A phenylalanine sits in the middle of the binding site on this target, a helix-turn-helix domain protein from Clostridium, and two helices of a 79-residue minibinder meet over its ring. All structures and shifts in binding described here are a computational model's predictions rather than experimental observations.

Target sequence: MKKGEKLRLLRENKKLTREALGNEINYSPQMIYKIEVGEKEPSLKFLNTVIKYFEVPVSFFIDEVFDELFNDIRSKDLEDIIINKADLEYRGKILSREEREFILDSINKSLELYYKHININK

Starting binder sequence: PPELRLTRREANRLLRDFVAPQLEIEDAFAEDSPAGRRMTPEDRAAFEAAMREARVRFLEFLLEHLSDEDEEEEEEEAQ

The predicted pose of the binder on its target:
């Protein structure tokens, strides 16, 4: 069960709307929705607030927190590394989101031309 | 008590630095490894419990020491 699904379970078990929960923990209902459906990763501060409000142990989220981190470290997918890896550096400078997107687009274009040239179907 | 306050960036870096050796240890004792093949089911259960306990205690430490300034830094980075 993902972190967002666990949050939704906790909220619904207390019969709270997203607006009501948001008022209690000082987050917008839109933020809560995005986290529940997986569009946004909850920050450590958000998780800490949820843990304290619902009075659940830190271990309630532990597997989902570390499974994501394990997958991130084990990822060999170039797109995932370029876009999602924290603090990715080039020559000692952390790359901005714009720089990462430009690099990825350049790679995609180059690979597209290469595969078209050699006519490989993948 | 020590006034260790971690920014969001620092806490995420510490998480990565903690996870990498955990993966190395888990790989060293994987079921198909020489060391893992020598483990009884009881040894494996104890190993997995110890590894999970370490993760819980580490996350508890990080959450206890997060800075109140995380939201401000998060907003600046988002813009």
């Amino acid at each position: 069960m993902k972190k967002g699904e666990k949050l939704r379970l906790l909220r619904e078990n207390k019969k709270l709307t997203r607006e009501a929960l948001g008022n209690e923990i000082n987050y917008s209902p839109q933020m809560i929705y995005k986290i529940e459906v997986g569009e946004k990763e909850p920050s450590l501060k958000f998780l800490n607030t949820v843990i304290k409000y619902f009075e659940v142990p830190v271990s309630f989220f532990i597997d989902e927190v570390f499974d994501e981190l394990f997958n991130d470290i084990r990822s060999k997918d170039l797109e995932d590394i370029i876009i999602n890896k924290a603090d990715l550096e080039y020559r000692g400078k952390i790359l901005s989101r714009e720089e990462r997107e430009f690099i990825l687009d350049s790679i995609n274009k180059s690979l597209e031309l290469y595969y078209k040239h050699i006519n490989i179907n993948k | 008590p020590p006034e260790l306050r971690l920014t969001r960036r620092e806490a995420n870096r510490l998480l990565r630095d903690f996870v990498a050796p955990q993966l190395e240890i888990e790989d060293a004792f994987a079921e198909d490894s020489p060391a893992g093949r020598r483990m009884t089911p009881e040894d494996r259960a104890a190993f997995e419990a110890a590894m999970r306990e370490a993760r819980v205690r580490f996350l508890e430490f990080l959450l206890e020491h997060l800075s109140d300034e995380d939201e401000e830094e998060e907003e600046e980075e988002a813009q």

That phenylalanine is the target's Phe66. The binder's first helix lies against it and the neighbouring Leu69, Phe70 and Ile73, while the third helix also covers target Val58, Ile62 and Val65. Each trial makes a change to the baseline, the best design so far, which at first is the starting binder.

## Trial 1: Arg16Glu

Problem: Arg16Glu reverses a charge in the binder's first helix. How does the design fare?

Solution: It comes out behind in the prediction. Arg16 only grazes target Ile73 and Ala86, and the variant cannot be placed reliably on the target. Repulsion from nearby acidic target residues is possible, but these light contacts do not explain the loss.

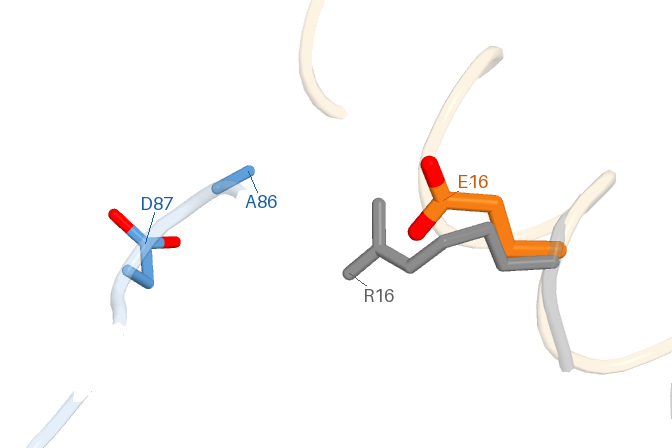
Arg16Glu, with the old side chain in gray, the new one in orange, and target Ala86 and Asp87 in blue. Only one of the repeated predictions is pictured each time, with dashes for its possible hydrogen bonds; the discussion ignores those that don't recur across predictions.

## Trial 2: Val56Ser

Problem: What happens when Val56Ser puts a small polar side chain in the binder's third helix?

Solution: The modelled interaction gets much weaker. Val56 rests against target Ser59 and Ile62, whereas the serine variant has no dependable binding arrangement. Serine probably lacks the nonpolar shape needed to fill this spot.

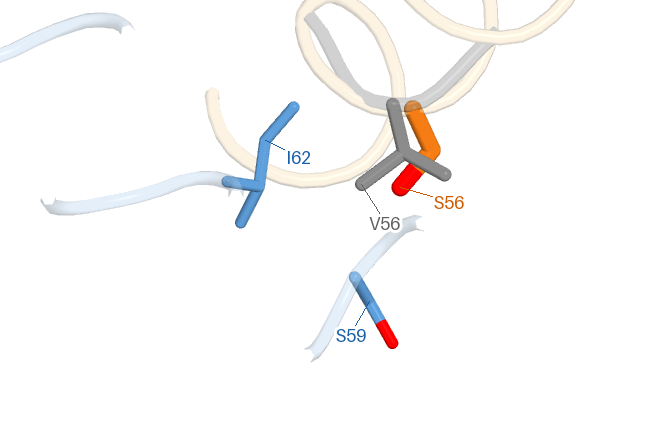
Val56Ser laid onto the earlier design's pose, beside target Ser59 and Ile62.

## Trial 3: Arg52Leu

Problem: Arg52Leu trades a positive charge in the third helix for a hydrophobic group. Does the ranking move?

Solution: The variant ranks lower. Arg52 both lies against target Ile62 and forms a salt bridge with target Asp63. Leucine's contacts are uncertain, but it cannot make that charge pair, which may account for the decline.

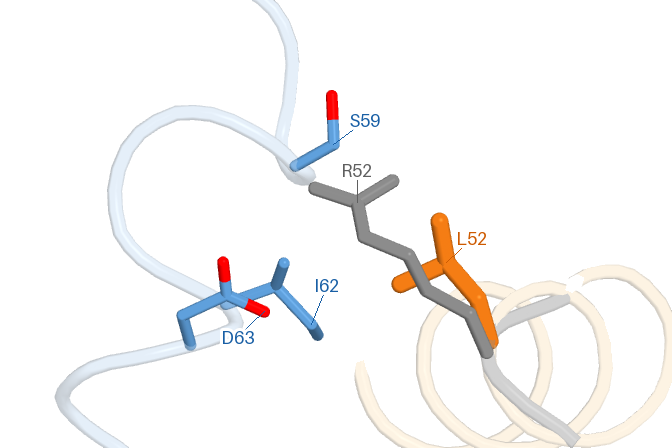
Arg52Leu with target Ser59, Ile62 and Asp63.

## Trial 4: Val56Tyr

Problem: Val56Tyr brings a large aromatic ring into the third helix. What is the result?

Solution: This is a far poorer predicted binder. Valine's fit against target Ser59 and Ile62 gives way to a complex that cannot be modelled with confidence. Since smaller serine and larger tyrosine both do badly, the position seems to need a particular size and shape.

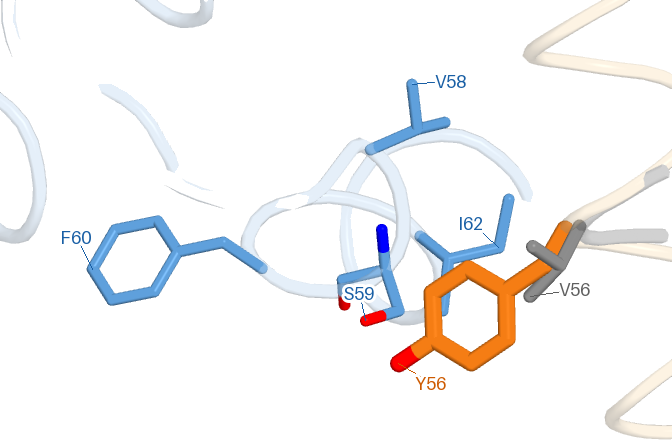
Val56Tyr overlaid on the earlier design's pose, with target Val58, Ser59, Phe60 and Ile62.

## Trial 5: Glu60Gln

Problem: Glu60Gln removes a negative charge from the third helix while keeping the side chain's shape. Does it matter?

Solution: The change is predicted to be harmless, but brings no gain and is not kept. Both side chains lean on target Val58, suggesting that this contact relies on their shared carbon stem more than on charge.

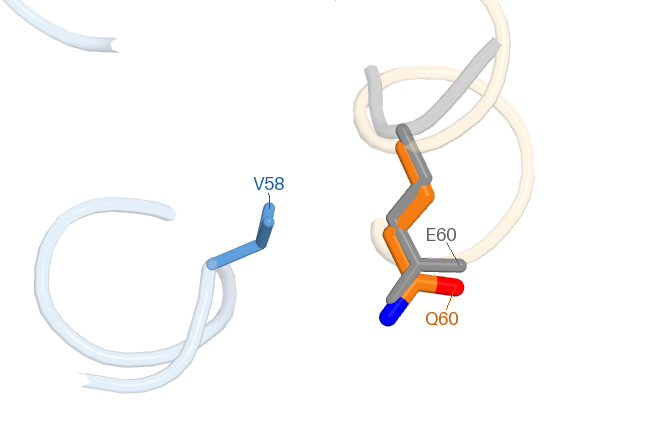
Glu60Gln next to target Val58.

## Trial 6: Arg9Gln

Problem: How does Arg9Gln, which neutralizes a residue early in the first helix, compare with the baseline?

Solution: The two rank about level, and the baseline stays. Arg9 brushes target Asp87 and Ile94, while glutamine makes no lasting contact. Binder Leu15 also loses touch with target Leu44, apparently at little cost.

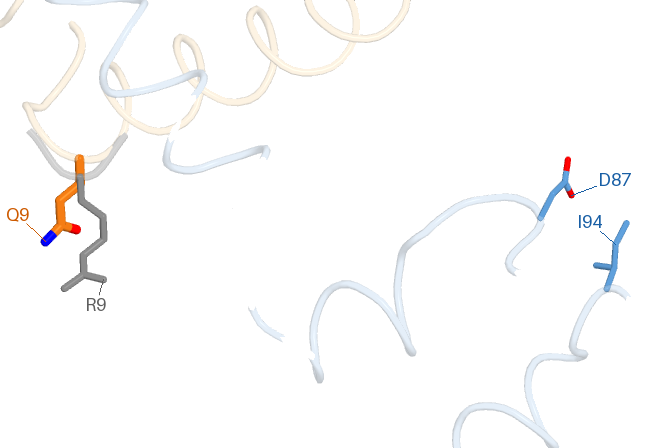
Arg9Gln with target Asp87 and Ile94.

## Trial 7: Leu23Phe

Problem: Leu23Phe exchanges one hydrophobic side chain in the first helix for a larger one. What follows?

Solution: The design falls far behind in the prediction. Leu23 nestles among target Phe70, Ile73 and Arg74, and no trustworthy placement emerges for the variant. A broad, rigid ring may not fit the space that branched leucine occupies.

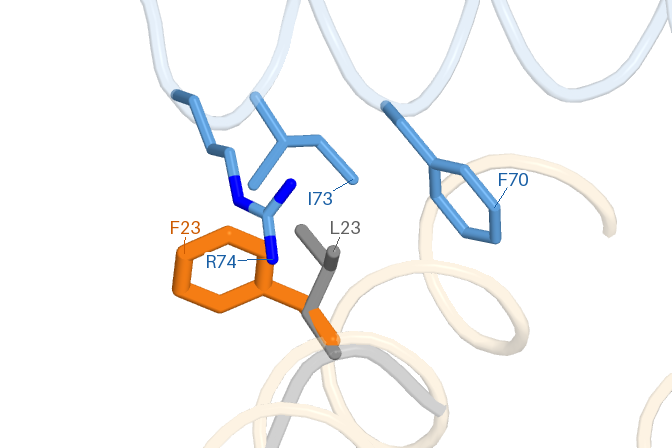
Leu23Phe laid onto the earlier design's pose, with target Phe70, Ile73 and Arg74.

## Trial 8: Gln22Ile

Problem: What does Gln22Ile, from polar to hydrophobic in the first helix, do to predicted binding?

Solution: It is predicted to be very harmful. Gln22 lies against target Phe70, while the isoleucine variant's position is unresolved. Isoleucine branches close to the backbone and perhaps cannot follow the ring as the longer, flexible glutamine does.

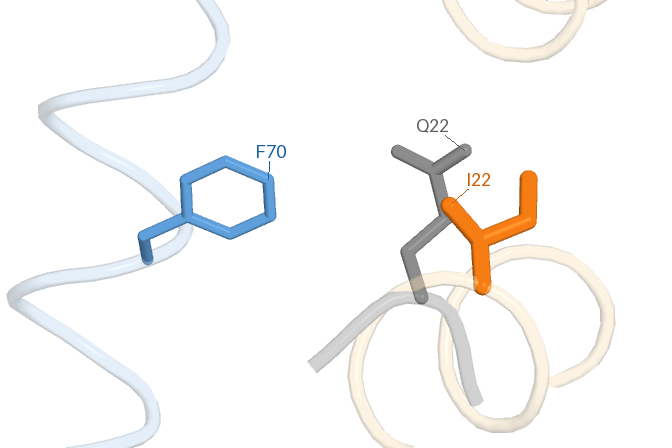
Gln22Ile superimposed on the earlier design's pose, beside target Phe70.

## Trial 9: Val56Ala

Problem: Val56Ala shrinks this third-helix residue while keeping it nonpolar. Where does the variant rank?

Solution: It ranks far lower. Alanine lacks the two methyl groups that valine offers to target Ser59 and Ile62, and the model finds no convincing complex. Taken with serine and tyrosine, this suggests that the spot needs valine's compact bulk, with nonpolar character alone being insufficient.

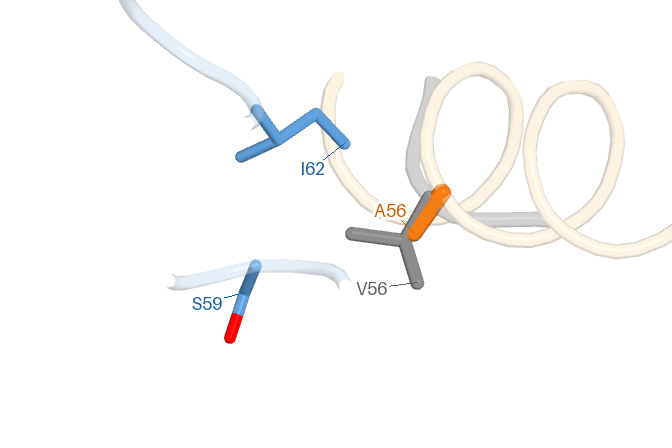
Val56Ala with target Ser59 and Ile62.

## Trial 10: Arg8Gln

Problem: Arg8Gln replaces a charged group early in the first helix with a neutral amide. What is the effect?

Solution: The modelled interaction gets stronger, and this design becomes the baseline. Arg8 has no consistent partner, but Gln8 rests on target Leu44 and hydrogen-bonds to the backbone of target Lys45. The backbone of binder Leu63 also gains a hydrogen bond to target Asn48. The shorter amide plausibly helps secure this end of the interface.

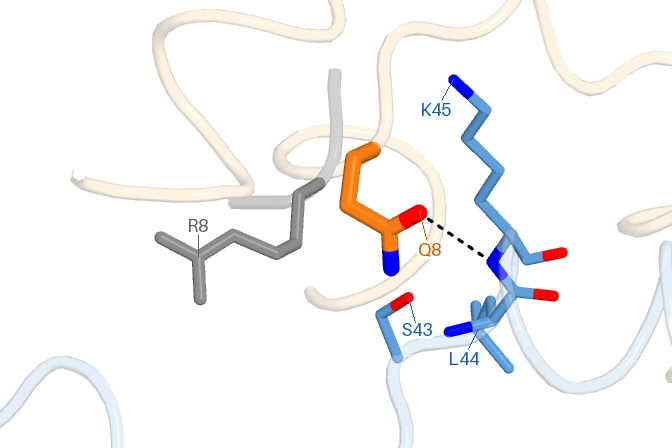
Arg8Gln with target Ser43, Leu44 and Lys45.

## Trial 11: Glu26Leu

Problem: Glu26Leu makes an acidic position late in the first helix hydrophobic. How does the prediction respond?

Solution: The variant comes out ahead, so Leu26 joins Gln8 in the baseline. Glu26 only skims target Phe70 and Arg74, whereas leucine settles against Phe70, probably covering more of its nonpolar ring. Two contacts in the binder's tail may also contribute: the Asp68 backbone hydrogen-bonds to target Lys45, and Glu77 meets target Met31.

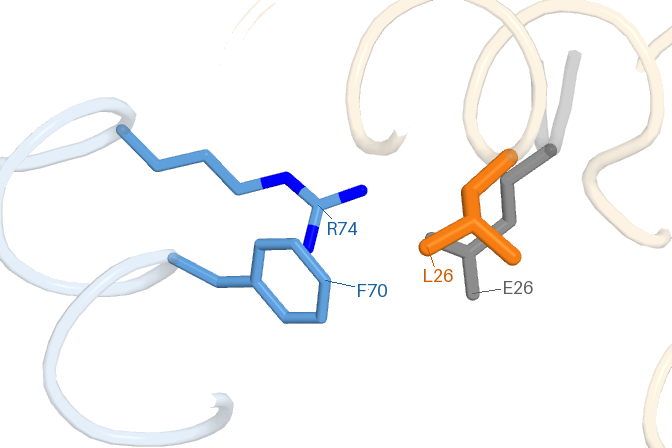
Glu26Leu with target Phe70 and Arg74.

## Trial 12: Val56Ser

Problem: How does Val56Ser fare in a binder that now carries Gln8 and Leu26?

Solution: It gives a poorer predicted binder and is dropped. Where valine presses on target Ser59 and Ile62, serine scarcely reaches Ile62. Binder Gln22 also loses target Phe70, and binder Glu77 loses target Met31. The penalty is smaller than before, perhaps because the two retained changes help hold the binder in place.

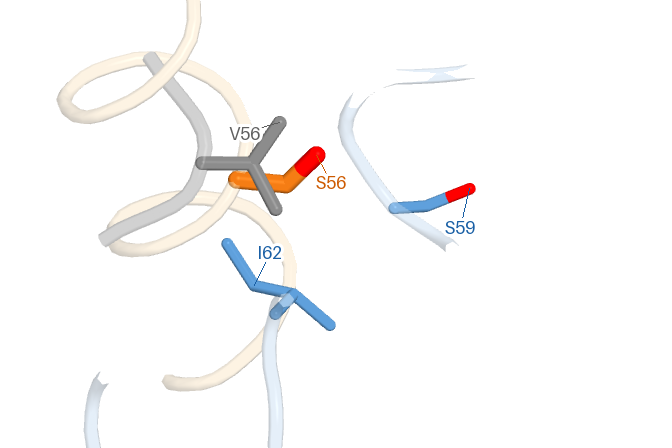
Val56Ser with target Ser59 and Ile62.

## Trial 13: Val19Ala

Problem: Val19Ala trims a nonpolar side chain in the middle of the first helix. What comes of it?

Solution: The change is predicted to be helpful and enters the baseline. Val19 contacts target Phe66, Leu69, Phe70 and Ile73, and alanine keeps all but Ile73, which binder Arg16 now covers. Binder Arg52 gains a hydrogen bond to the backbone of target Ser59, although binder Glu77 leaves target Met31. The smaller residue may let the helices seat more comfortably, in contrast to the same substitution at position 56.

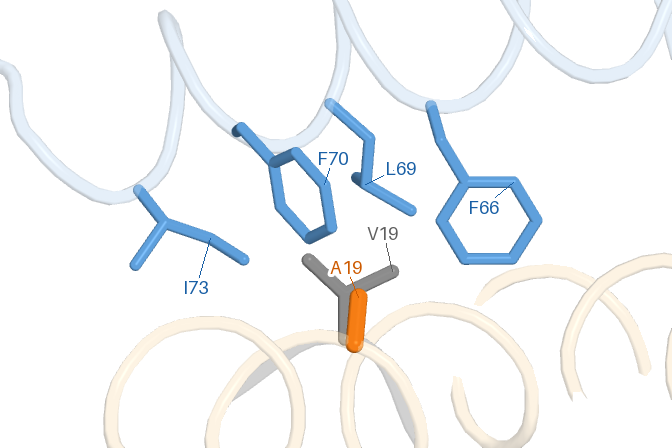
Val19Ala with target Phe66, Leu69, Phe70 and Ile73.

## Trial 14: Asn12Lys

Problem: Asn12Lys adds length and positive charge to a first-helix side chain. Does predicted binding shift?

Solution: It stays about the same, so Asn12 remains. Either residue makes only glancing contact with target Leu44, whose hydrocarbon side chain offers no partner for a charge.

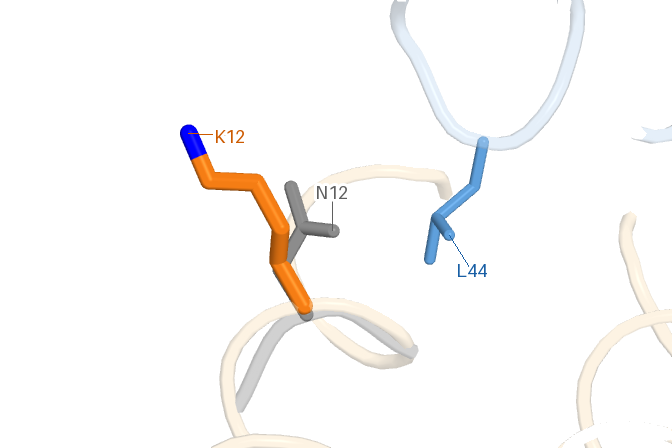
Asn12Lys near target Leu44.

## Trial 15: Ala11Leu

Problem: What is the outcome when Ala11Leu adds hydrophobic bulk to the first helix?

Solution: The variant ranks alongside the baseline and is not adopted. Leucine turns alanine's faint contact with target Leu44 into real packing. However, binder Leu59 loses target Val65, and binder Leu63 loses both target Leu44 and its backbone hydrogen bond to target Asn48. The gain and losses appear to cancel.

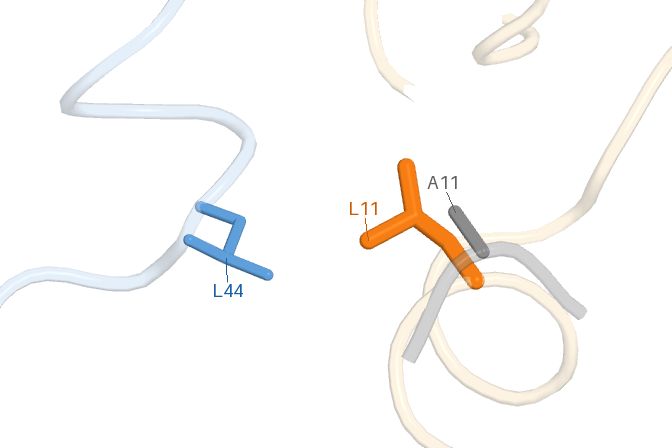
Ala11Leu beside target Leu44.

## Trial 16: Glu77Val

Problem: Glu77Val places a hydrophobic residue in the binder's acidic tail. How does it compare?

Solution: The modelled interaction is essentially unchanged, and Glu77 stays. Neither side chain holds a steady contact with the target, as might be expected in a flexible tail.

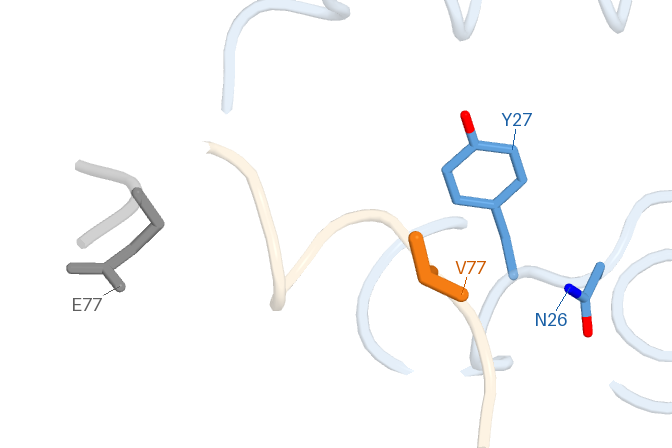
Glu77Val, with the old binder laid onto the new pose, and target Asn26 and Tyr27.

## Trial 17: Asp68Ala

Problem: Asp68Ala removes a carboxylate from the loop after the third helix. Where does that leave the design?

Solution: It is roughly even in the prediction, and the baseline stands. Aspartate's marginal contact with target Lys45 disappears, while binder Gln8 gains a hydrogen bond to target Ser43. These differences may be minor or may offset each other.

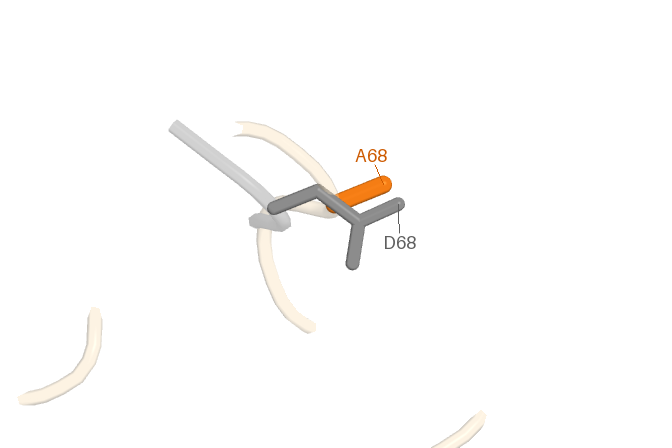
Asp68Ala, with no target residue close enough to be drawn.

## Trial 18: Arg13Asn

Problem: Arg13Asn shortens and neutralizes a first-helix side chain. What does the model predict?

Solution: The variant is a comparable predicted binder and is not carried forward. Arg13 lightly touches target Glu89, while asparagine finds no regular partner. Binder Arg16 loses its packing on target Ile73 but also escapes the like charge of target Lys85, possibly an even trade.

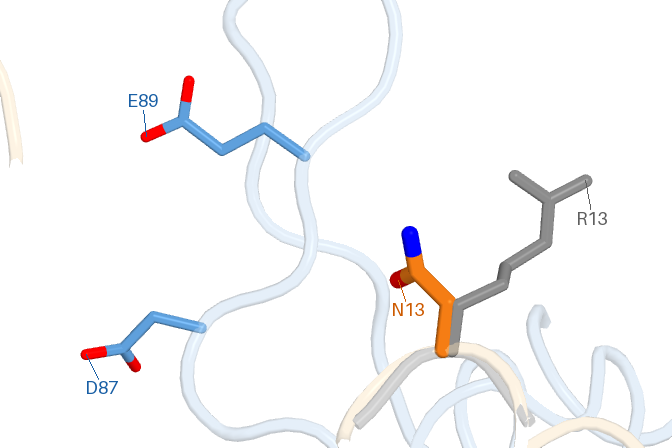
Arg13Asn with target Asp87 and Glu89.

## What this target wants

The best design overall combines Arg8Gln, Val19Ala and Glu26Leu, and it is a far better predicted binder than the starting one, with a confidently modelled interface.

Final binder sequence: PPELRLTQREANRLLRDFAAPQLEILDAFAEDSPAGRRMTPEDRAAFEAAMREARVRFLEFLLEHLSDEDEEEEEEEAQ

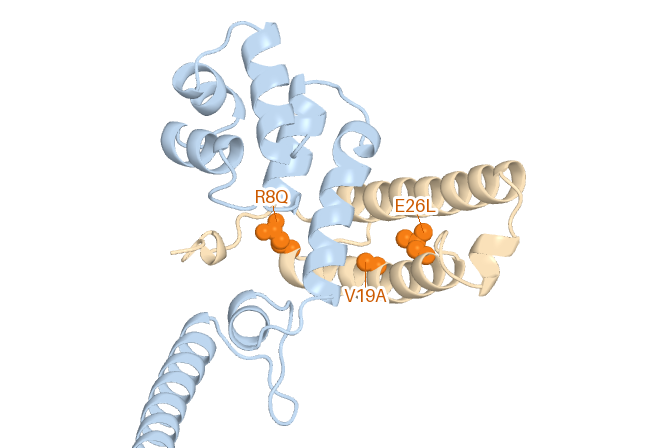
The whole final complex, with the target in pale blue, the binder in pale orange, and side chains that differ from the start as orange spheres.

The predictions favor a closely fitted hydrophobic core. On the binder's first helix, Leu15, Phe18, Ala19, Leu23 and Leu26 cover the target's Phe66, Leu69, Phe70 and Ile73, with a small side chain preferred at 19 and flexible glutamine at 22. On the third helix, compact Val56 and Leu59 meet target Ile62, and binder Leu63 and Leu66 extend the packing to target Leu44.

Around that core, the predictions favor polar side chains with specific partners: binder Gln8 with the backbone of target Lys45, binder Arg52 with target Asp63, and binder Arg16, which in the final model forms a salt bridge with target Asp72. Binder Asp27 also pairs with target Arg74, though, like positions 15, 18, 59, 63 and 66, it is never varied.

The changes tried at binder positions 9, 11, 12, 13, 60, 68 and 77 make little predicted difference. The ones to avoid, according to the model, are glutamate at 16, leucine at 52, isoleucine at 22, phenylalanine at 23, and either a smaller or a much larger side chain in place of Val56.